# Recognizing a mixed polar and apolar surface on YhcF

A surface that mixes hydroxyl groups, positive charges and apolar side chains poses a problem of placement: a binder must cover the apolar parts without stripping water from polar groups and leaving them unpaired. Here that surface belongs to YhcF, a GntR-family DNA-binding transcriptional regulator from Actinomycetes, and the binder is an 85-residue helical miniprotein. Structures and binding outcomes alike are computed estimates, not measurements.

Target sequence: MAQPVANTDPPSVRILTEIRRRIATGELRAGDRVPSTRQITQQWGVAMATATKVLTALREEGLVRVVPGVGTVVDAAAGPSHRRTPPPSRWRGFRT

Starting binder: SPARERRENNAFMRELLDDFEEEVDAFLRAGGSSSSRRRAAGGNLFYSREDDLRDARYLQDLARSDGVYAEQSERLERIIRRIRA

In silico complex, binder last:
Amino acid sequence: MAQPVANTDPPSVRILTEIRRRIATGELRAGDRVPSTRQITQQWGVAMATATKVLTALREEGLVRVVPGVGTVVDAAAGPSHRRTPPPSRWRGFRT
Amino acid sequence: SPARERRENNAFMRELLDDFEEEVDAFLRAGGSSSSRRRAAGGNLFYSREDDLRDARYLQDLARSDGVYAEQSERLERIIRRIRA
Repeated sequence: MAQPVANTDPPSVRILTEIRRRIATGELRAGDRVPSTRQITQQWGVAMATATKVLTALREEGLVRVVPGVGTVVDAAAGPSHRRTPPPSRWRGFRT
Repeated sequence: SPARERRENNAFMRELLDDFEEEVDAFLRAGGSSSSRRRAAGGNLFYSREDDLRDARYLQDLARSDGVYAEQSERLERIIRRIRA
């Protein structure tokens, strides 16, 4: 079992993992806004395309939905037994 | 339903474009010629015209993948023209 942890995941994977954790722990609840692409670029120091890939993946996984005029929010159906999975081949650059 | 999914895809793309256009606006206000040296919040990004053009192209591809390019292409082309000016 590897003890040392150097997080070498691409930035988009690290950001996605953190937002998933916040949803799973209830830090972000149904209806709460997730960070916008601008907030992700500012908070994580990443390019716009990286932030967009994060939000796109969250949407494809069914964890978030768009509320027009408000932004992207945690979907009420987000939960441990959700049947949806991401379509990984569609997002080839996700691991950047 | 397919119509509802298309409306949801289009709404998602609009939110992404709103955010992208705010970034382009900020980039241009910060001296957004090819020689801009300002960085994103956190100090780790170098803003360049080529970075914004790359991001715009990525969003065009995403709109095609989501089936909403017909609705969003005019806006994307206007943003690209602003980046190139």

On the binder's first helix, N9 and D19 hydrogen-bond to target R59 and T37, respectively, while F12, E15, L16 and F20 lie against the site. Binder L45, in a loop, and D55 and Y58, on the second helix, extend the interface. Each round alters the baseline, the best design so far.

## Round 1: A41->Q and Y58->W

Per the model, A41->Q with Y58->W probably impairs recognition of the target. In the baseline, loop residue A41 grazes target Q42, and Y58 rests against target A49, T52 and K53. The variant cannot be placed reliably, so its contacts offer no explanation, and neither change can be blamed alone. Both are dropped.

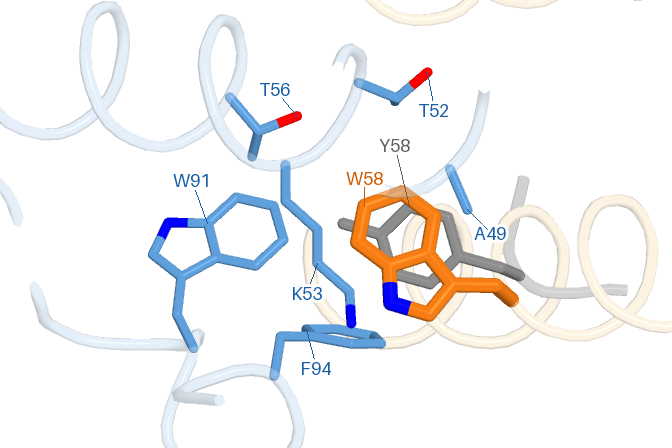
Y58->W, with the old side chain in gray, the new one in orange, and target residues including A49, T52 and K53 in blue. Throughout, dashed lines are the polar contacts of just the one model drawn; the text goes by what most predictions agree on, which may be fewer bonds.

## Round 2: F12->Q and D19->T

Incorporating F12->Q and D19->T is predicted to reduce affinity sharply. Binder F12 ordinarily covers target L55, T56, R59 and V66, while D19 hydrogen-bonds to the side chain and backbone of target T37. No dependable binding arrangement emerges for the variant. Loss of the ring, the carboxylate or both may be responsible, and the baseline stands.

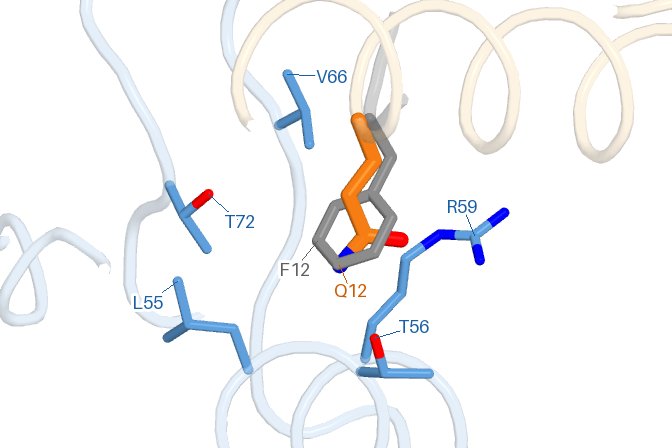
F12->Q, laid onto the earlier design's pose, with target L55, T56, R59 and V66.

## Round 3: L16->I

What L16->I produces in the model is essentially unaltered binding. Either isomer reaches from the first helix to target T52, as expected for side chains of equal size and similar character. Binder D19 loses its hydrogen bond to the backbone of target T37, with no evident net cost. The change is not adopted.

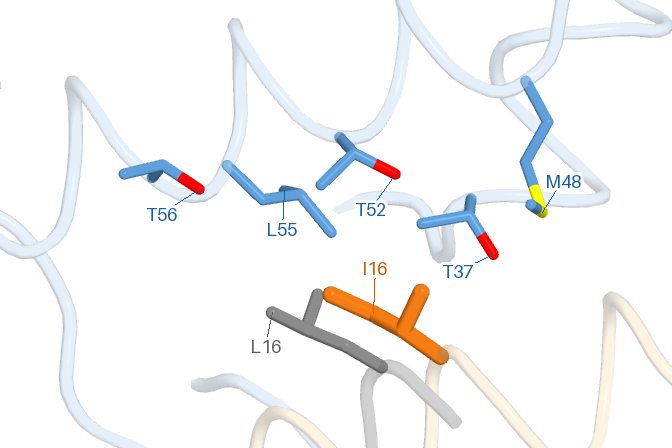
L16->I among target T37, M48, T52, L55 and T56.

## Round 4: A26->E

The predicted effect of A26->E on binding, judged against the baseline, is an improvement. Alanine at this first-helix position makes no lasting contact, whereas glutamate forms a salt bridge with target R38. Binder E22 also settles against that arginine. The gain plausibly comes from pairing opposite charges without giving up an existing contact. E26 joins the baseline.

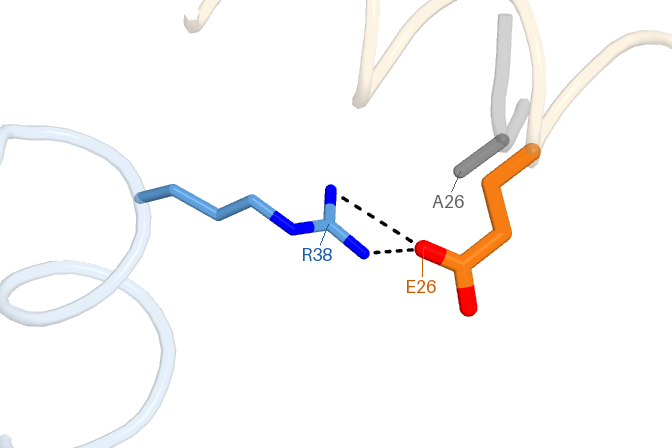
A26->E beside target R38.

## Round 5: D19->I

Here D19->I is examined. Predicted binding is diminished by it. Binder D19 hydrogen-bonds to target T37 and leans on target R38, but an isoleucine side chain cannot form hydrogen bonds. The binder docks differently, with I19 against target V66 and G71, which suggests that aspartate helps set its orientation. D19 stays.

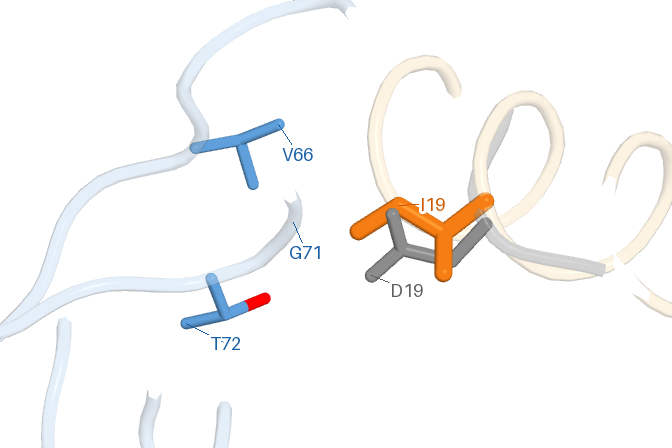
D19->I with target V66, G71 and T72, the old binder laid onto the new pose.

## Round 6: E23->Q and L59->T

Per the model, E23->Q with L59->T probably impairs recognition severely. In the baseline, first-helix E23 forms a salt bridge with target R38, and second-helix L59 brushes target T52. The variant has no trustworthy placement. Removing a charge and shrinking an apolar side chain could each contribute, but their effects cannot be separated. Neither is retained.

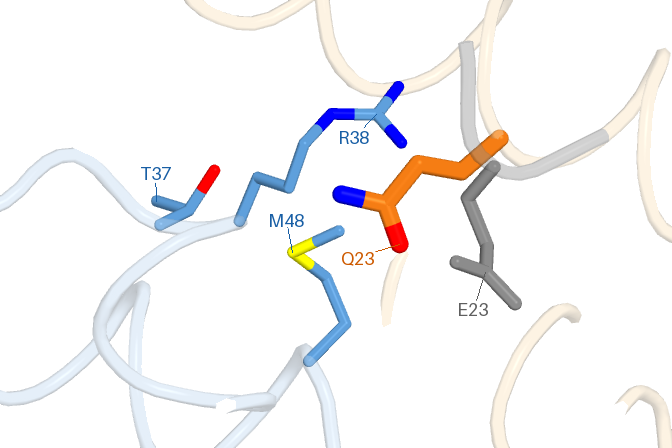
E23->Q near target T37, R38 and M48.

## Round 7: Y58->E

Incorporating Y58->E is expected to reduce affinity. Tyrosine spans target A49, T52 and K53. With glutamate the binder sits differently, and E58 meets target A47 and M48, hydrogen-bonding to the latter's backbone. That bond apparently does not compensate for the broad surface of the ring, so Y58 remains.

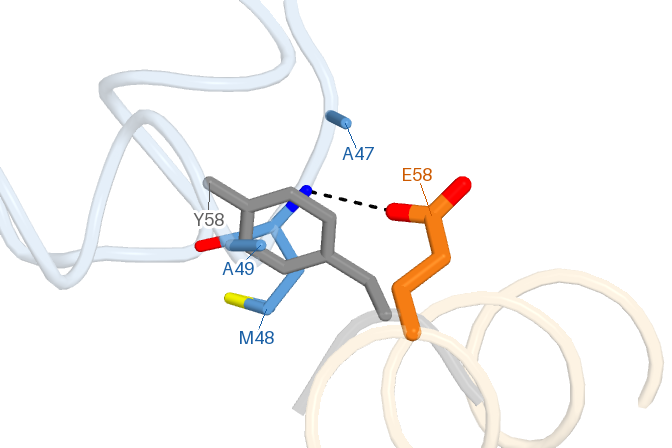
Y58->E with target A47, M48 and A49, the old binder laid onto the new pose.

## Round 8: N9->M and L62->F

What N9->M and L62->F produce together is much weaker predicted binding. Binder M9 touches target R59 but lacks the hydrogen bond that asparagine makes. On the second helix, L62 skims target T52 and T56, whereas F62 presses against T56. The lost bond is a plausible cause, although the added bulk may also matter. Both changes are discarded.

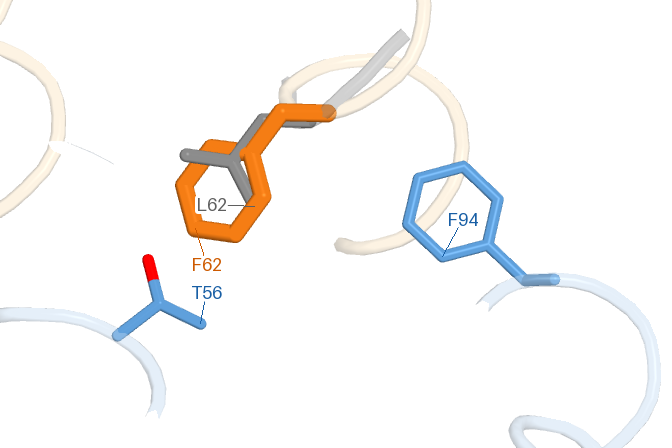
L62->F with target T56 and F94, the old binder laid onto the new pose.

## Round 9: E15->M and S73->R

The computed effect of E15->M with S73->R is an improvement in binding over the baseline. Binder M15 lies against target G71, as glutamate does, while position 73, on the third helix, has no persistent contact before or after. Binder D55 gains a hydrogen bond to the target backbone at A49, and binder D19 loses its bond to the backbone of target T37. Methionine may be easier to bury than a carboxylate, but neither change can take sole credit. Both are carried forward.

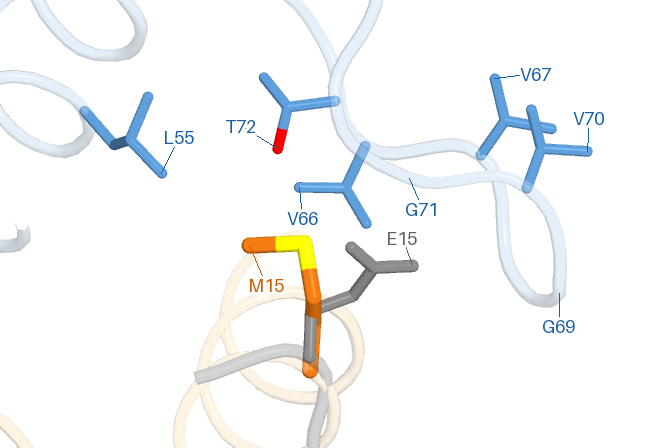
E15->M near target V66, G69, G71 and T72.

## Round 10: Y47->S and D55->F

Here Y47->S and D55->F are examined. Modelled binding is diminished by the pair. Binder loop residue Y47 hydrogen-bonds to the backbone of target M48, whereas serine loses touch. Binder F55 covers target M48, A49 and T52 but forfeits aspartate's bond to the A49 backbone. The binder shifts, and its Y58 leaves target A49 and K53. Lost polar contacts or crowding could be responsible, and the baseline is unchanged.

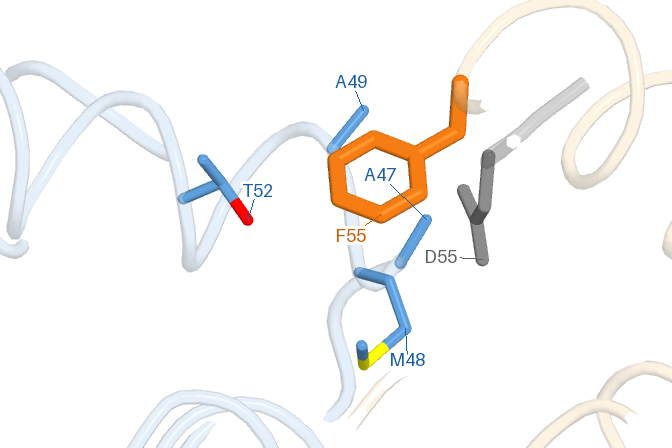
D55->F with target A47, M48, A49 and T52.

## Round 11: L16->I

Per the model, L16->I on the present baseline probably enhances recognition. Binder residue 16 still meets target T52, and binder Y47 gains a hydrogen bond to the backbone of target V46. The local contact does not explain why a change that is neutral in round 3 helps here; its value seems to depend on the rest of the binder. I16 is kept.

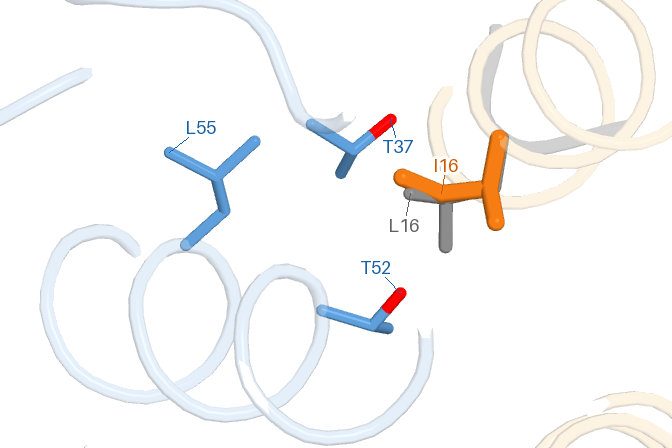
L16->I with target T37, T52 and L55.

## Round 12: D19->F and Y58->L

Incorporating D19->F and Y58->L is predicted to reduce affinity greatly. In this baseline, D19 again bonds to the backbone as well as the side chain of target T37. Phenylalanine instead spreads over target T37, R38, T41 and M48, while binder L58 reaches only target A49. Binder A11 gains contact with target P68, but binder E22 and E26 release target R38, and binder Y47 loses its bond to target V46. Neither change is kept.

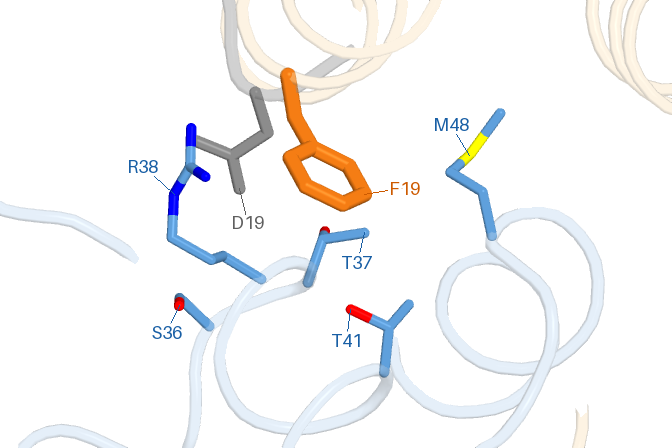
D19->F among target S36, T37, R38, T41 and M48.

## Round 13: N9->E

What N9->E produces in the model is far weaker binding. Although its charge complements target R59, glutamate only grazes the arginine to which asparagine hydrogen-bonds. The bond from binder Y47 to target V46 also disappears. Together with round 8, this suggests that hydrogen-bond geometry matters more at position 9 than charge or simple contact. N9 stays.

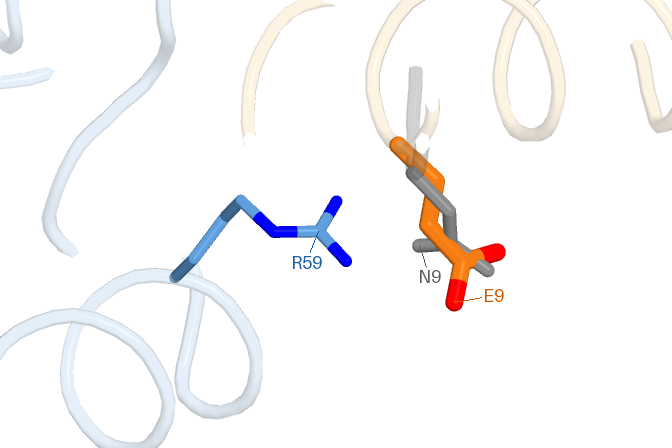
N9->E beside target R59.

## Round 14: D19->F

The predicted effect of D19->F alone, judged against the baseline, is a large reduction in binding. As in round 12, the ring trades hydrogen bonds to target T37 for surface contact, binder E22 and E26 leave target R38, and binder Y47 releases target V46. New contacts from binder A11 to target P68 and binder L59 to target M48 do not compensate. This change suffices for a heavy loss, probably by disrupting the polar network, and is rejected.

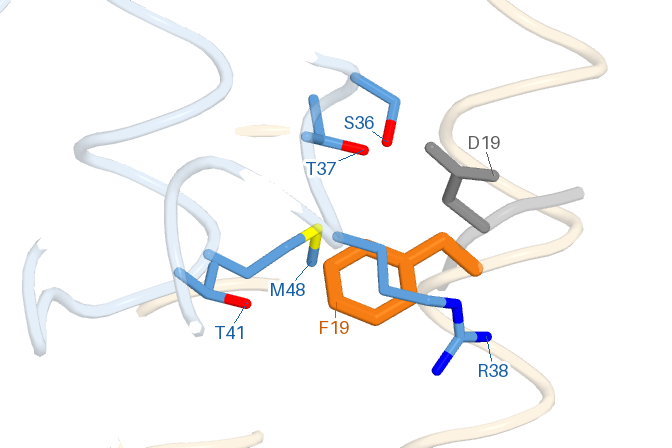
D19->F with target T37, R38, T41 and M48.

## Round 15: D66->M

Here D66->M is examined. Predicted binding is enhanced by it. Aspartate at this second-helix position has no sustained contact, and methionine only brushes target R59. So light a touch does not readily explain the gain. M66 enters the baseline.

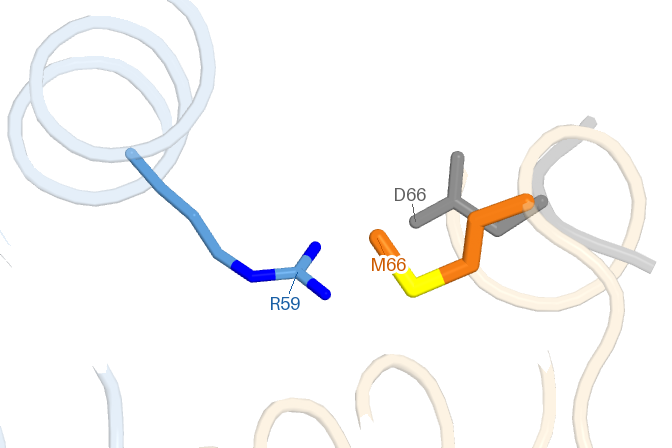
D66->M near target R59.

## Round 16: A41->I

Per the model, A41->I probably leaves recognition intact. Binder A41 shares a backbone-to-backbone hydrogen bond with target Q42 and touches target Q43. Isoleucine maintains neither contact, and binder L45 parts from target G45. These loop contacts therefore appear to contribute little. The baseline keeps alanine.

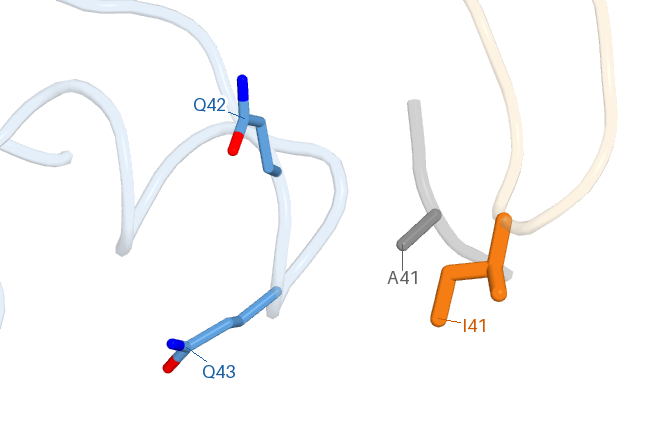
A41->I with target Q42 and Q43.

## Round 17: F12->Y and A41->L

Incorporating F12->Y and A41->L is not expected to alter affinity appreciably. Binder Y12 preserves the ring's contacts with target L55, R59 and V66 and hydrogen-bonds to the side chain and backbone of target T56. Binder L41, like isoleucine, disengages. The new bonds may merely repay the cost of taking a hydroxyl out of water, or the changes may offset each other. Neither is adopted.

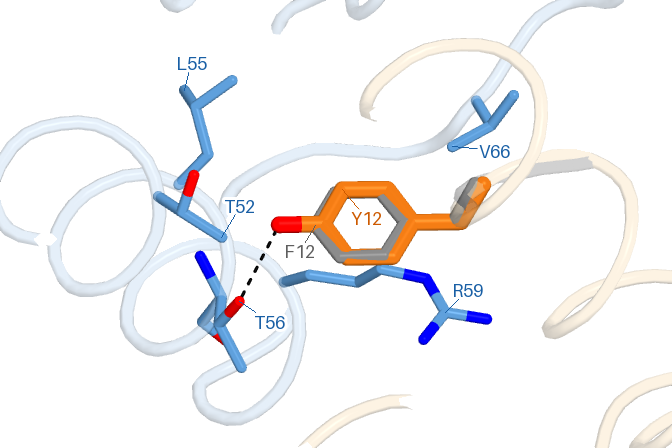
F12->Y among target T52, L55, T56, R59 and V66.

## Round 18: M15->E

What the reversion M15->E produces is about the same predicted binding. Binder M15 now nestles against target V66, G71 and T72, whereas glutamate only skims target V66, G69 and G71. The closer fit seems to add little, which cautions against crediting methionine for round 9. The baseline retains M15.

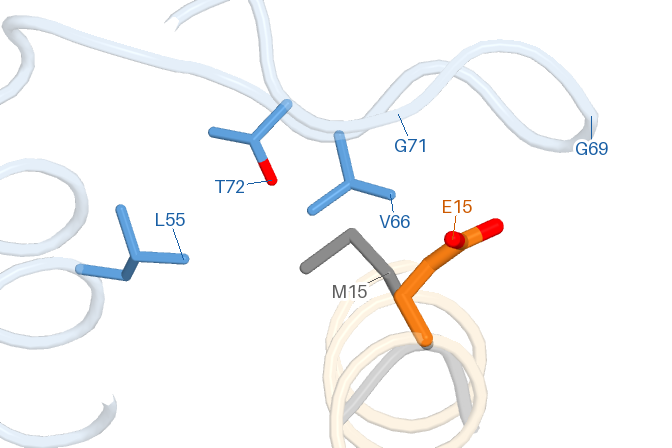
M15->E near target V66, G69, G71 and T72.

## Round 19: I16->F

The computed effect of I16->F on binding is a reduction from the baseline. Phenylalanine keeps the contact with target T52 and extends to target T37 and L55, but binder D19 loses its bond to the T37 backbone. Because rounds 3 and 9 tolerate that loss, crowding by the larger ring may be the better explanation. I16 stays.

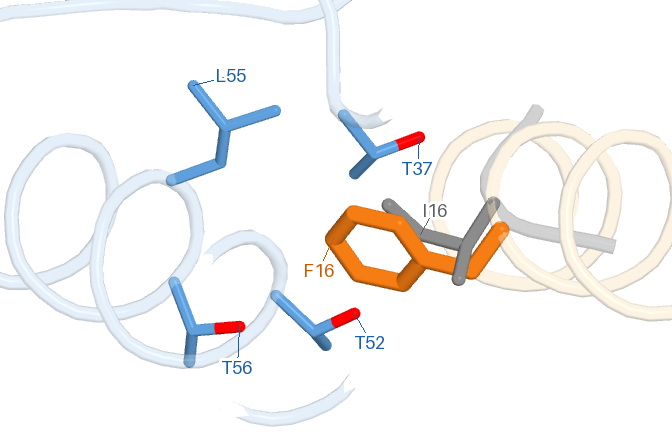
I16->F with target T37, T52, L55 and T56.

## What this target wants from a binder

The best design is the baseline reached in round 15, carrying E15->M, L16->I, A26->E, D66->M and S73->R. It is predicted to bind far better than the start, and its interface is modelled with confidence.

Final binder: SPARERRENNAFMRMILDDFEEEVDEFLRAGGSSSSRRRAAGGNLFYSREDDLRDARYLQDLARSMGVYAEQRERLERIIRRIRA

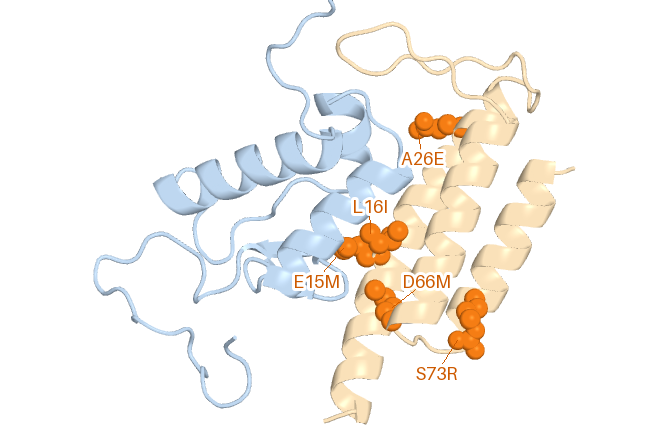
The final complex, with the target in pale blue, the binder in pale orange, and side chains that differ from the start as orange spheres.

The predictions favor short, well-placed polar side chains on the binder's first helix: asparagine at 9 for target R59, and aspartate at 19 for target T37 and R38. They also favor acidic partners for that R38, which forms salt bridges with binder E22 and E26 in the final model. Between positions 9 and 19, they support an aromatic ring at 12, facing target L55, R59 and V66, and a compact aliphatic residue at 16, preferably isoleucine in this background, against target T52.

On the binder's second helix, the predictions favor tyrosine at 58 across target A49, T52 and K53. Binder E23, Y47, D55 and L59 also seem worth preserving, although their evidence, like that for F12, comes only from paired changes. Methionine at 66 helps for unclear reasons, the contribution of R73 is unresolved, and positions 15 and 41 tolerate some variation.

The predictions disfavor apolar replacements at binder position 19, glutamate at 9 or 58, and phenylalanine at 16. On this surface, a larger side chain that touches more of the target often lowers predicted affinity, particularly when it displaces a well-matched polar group.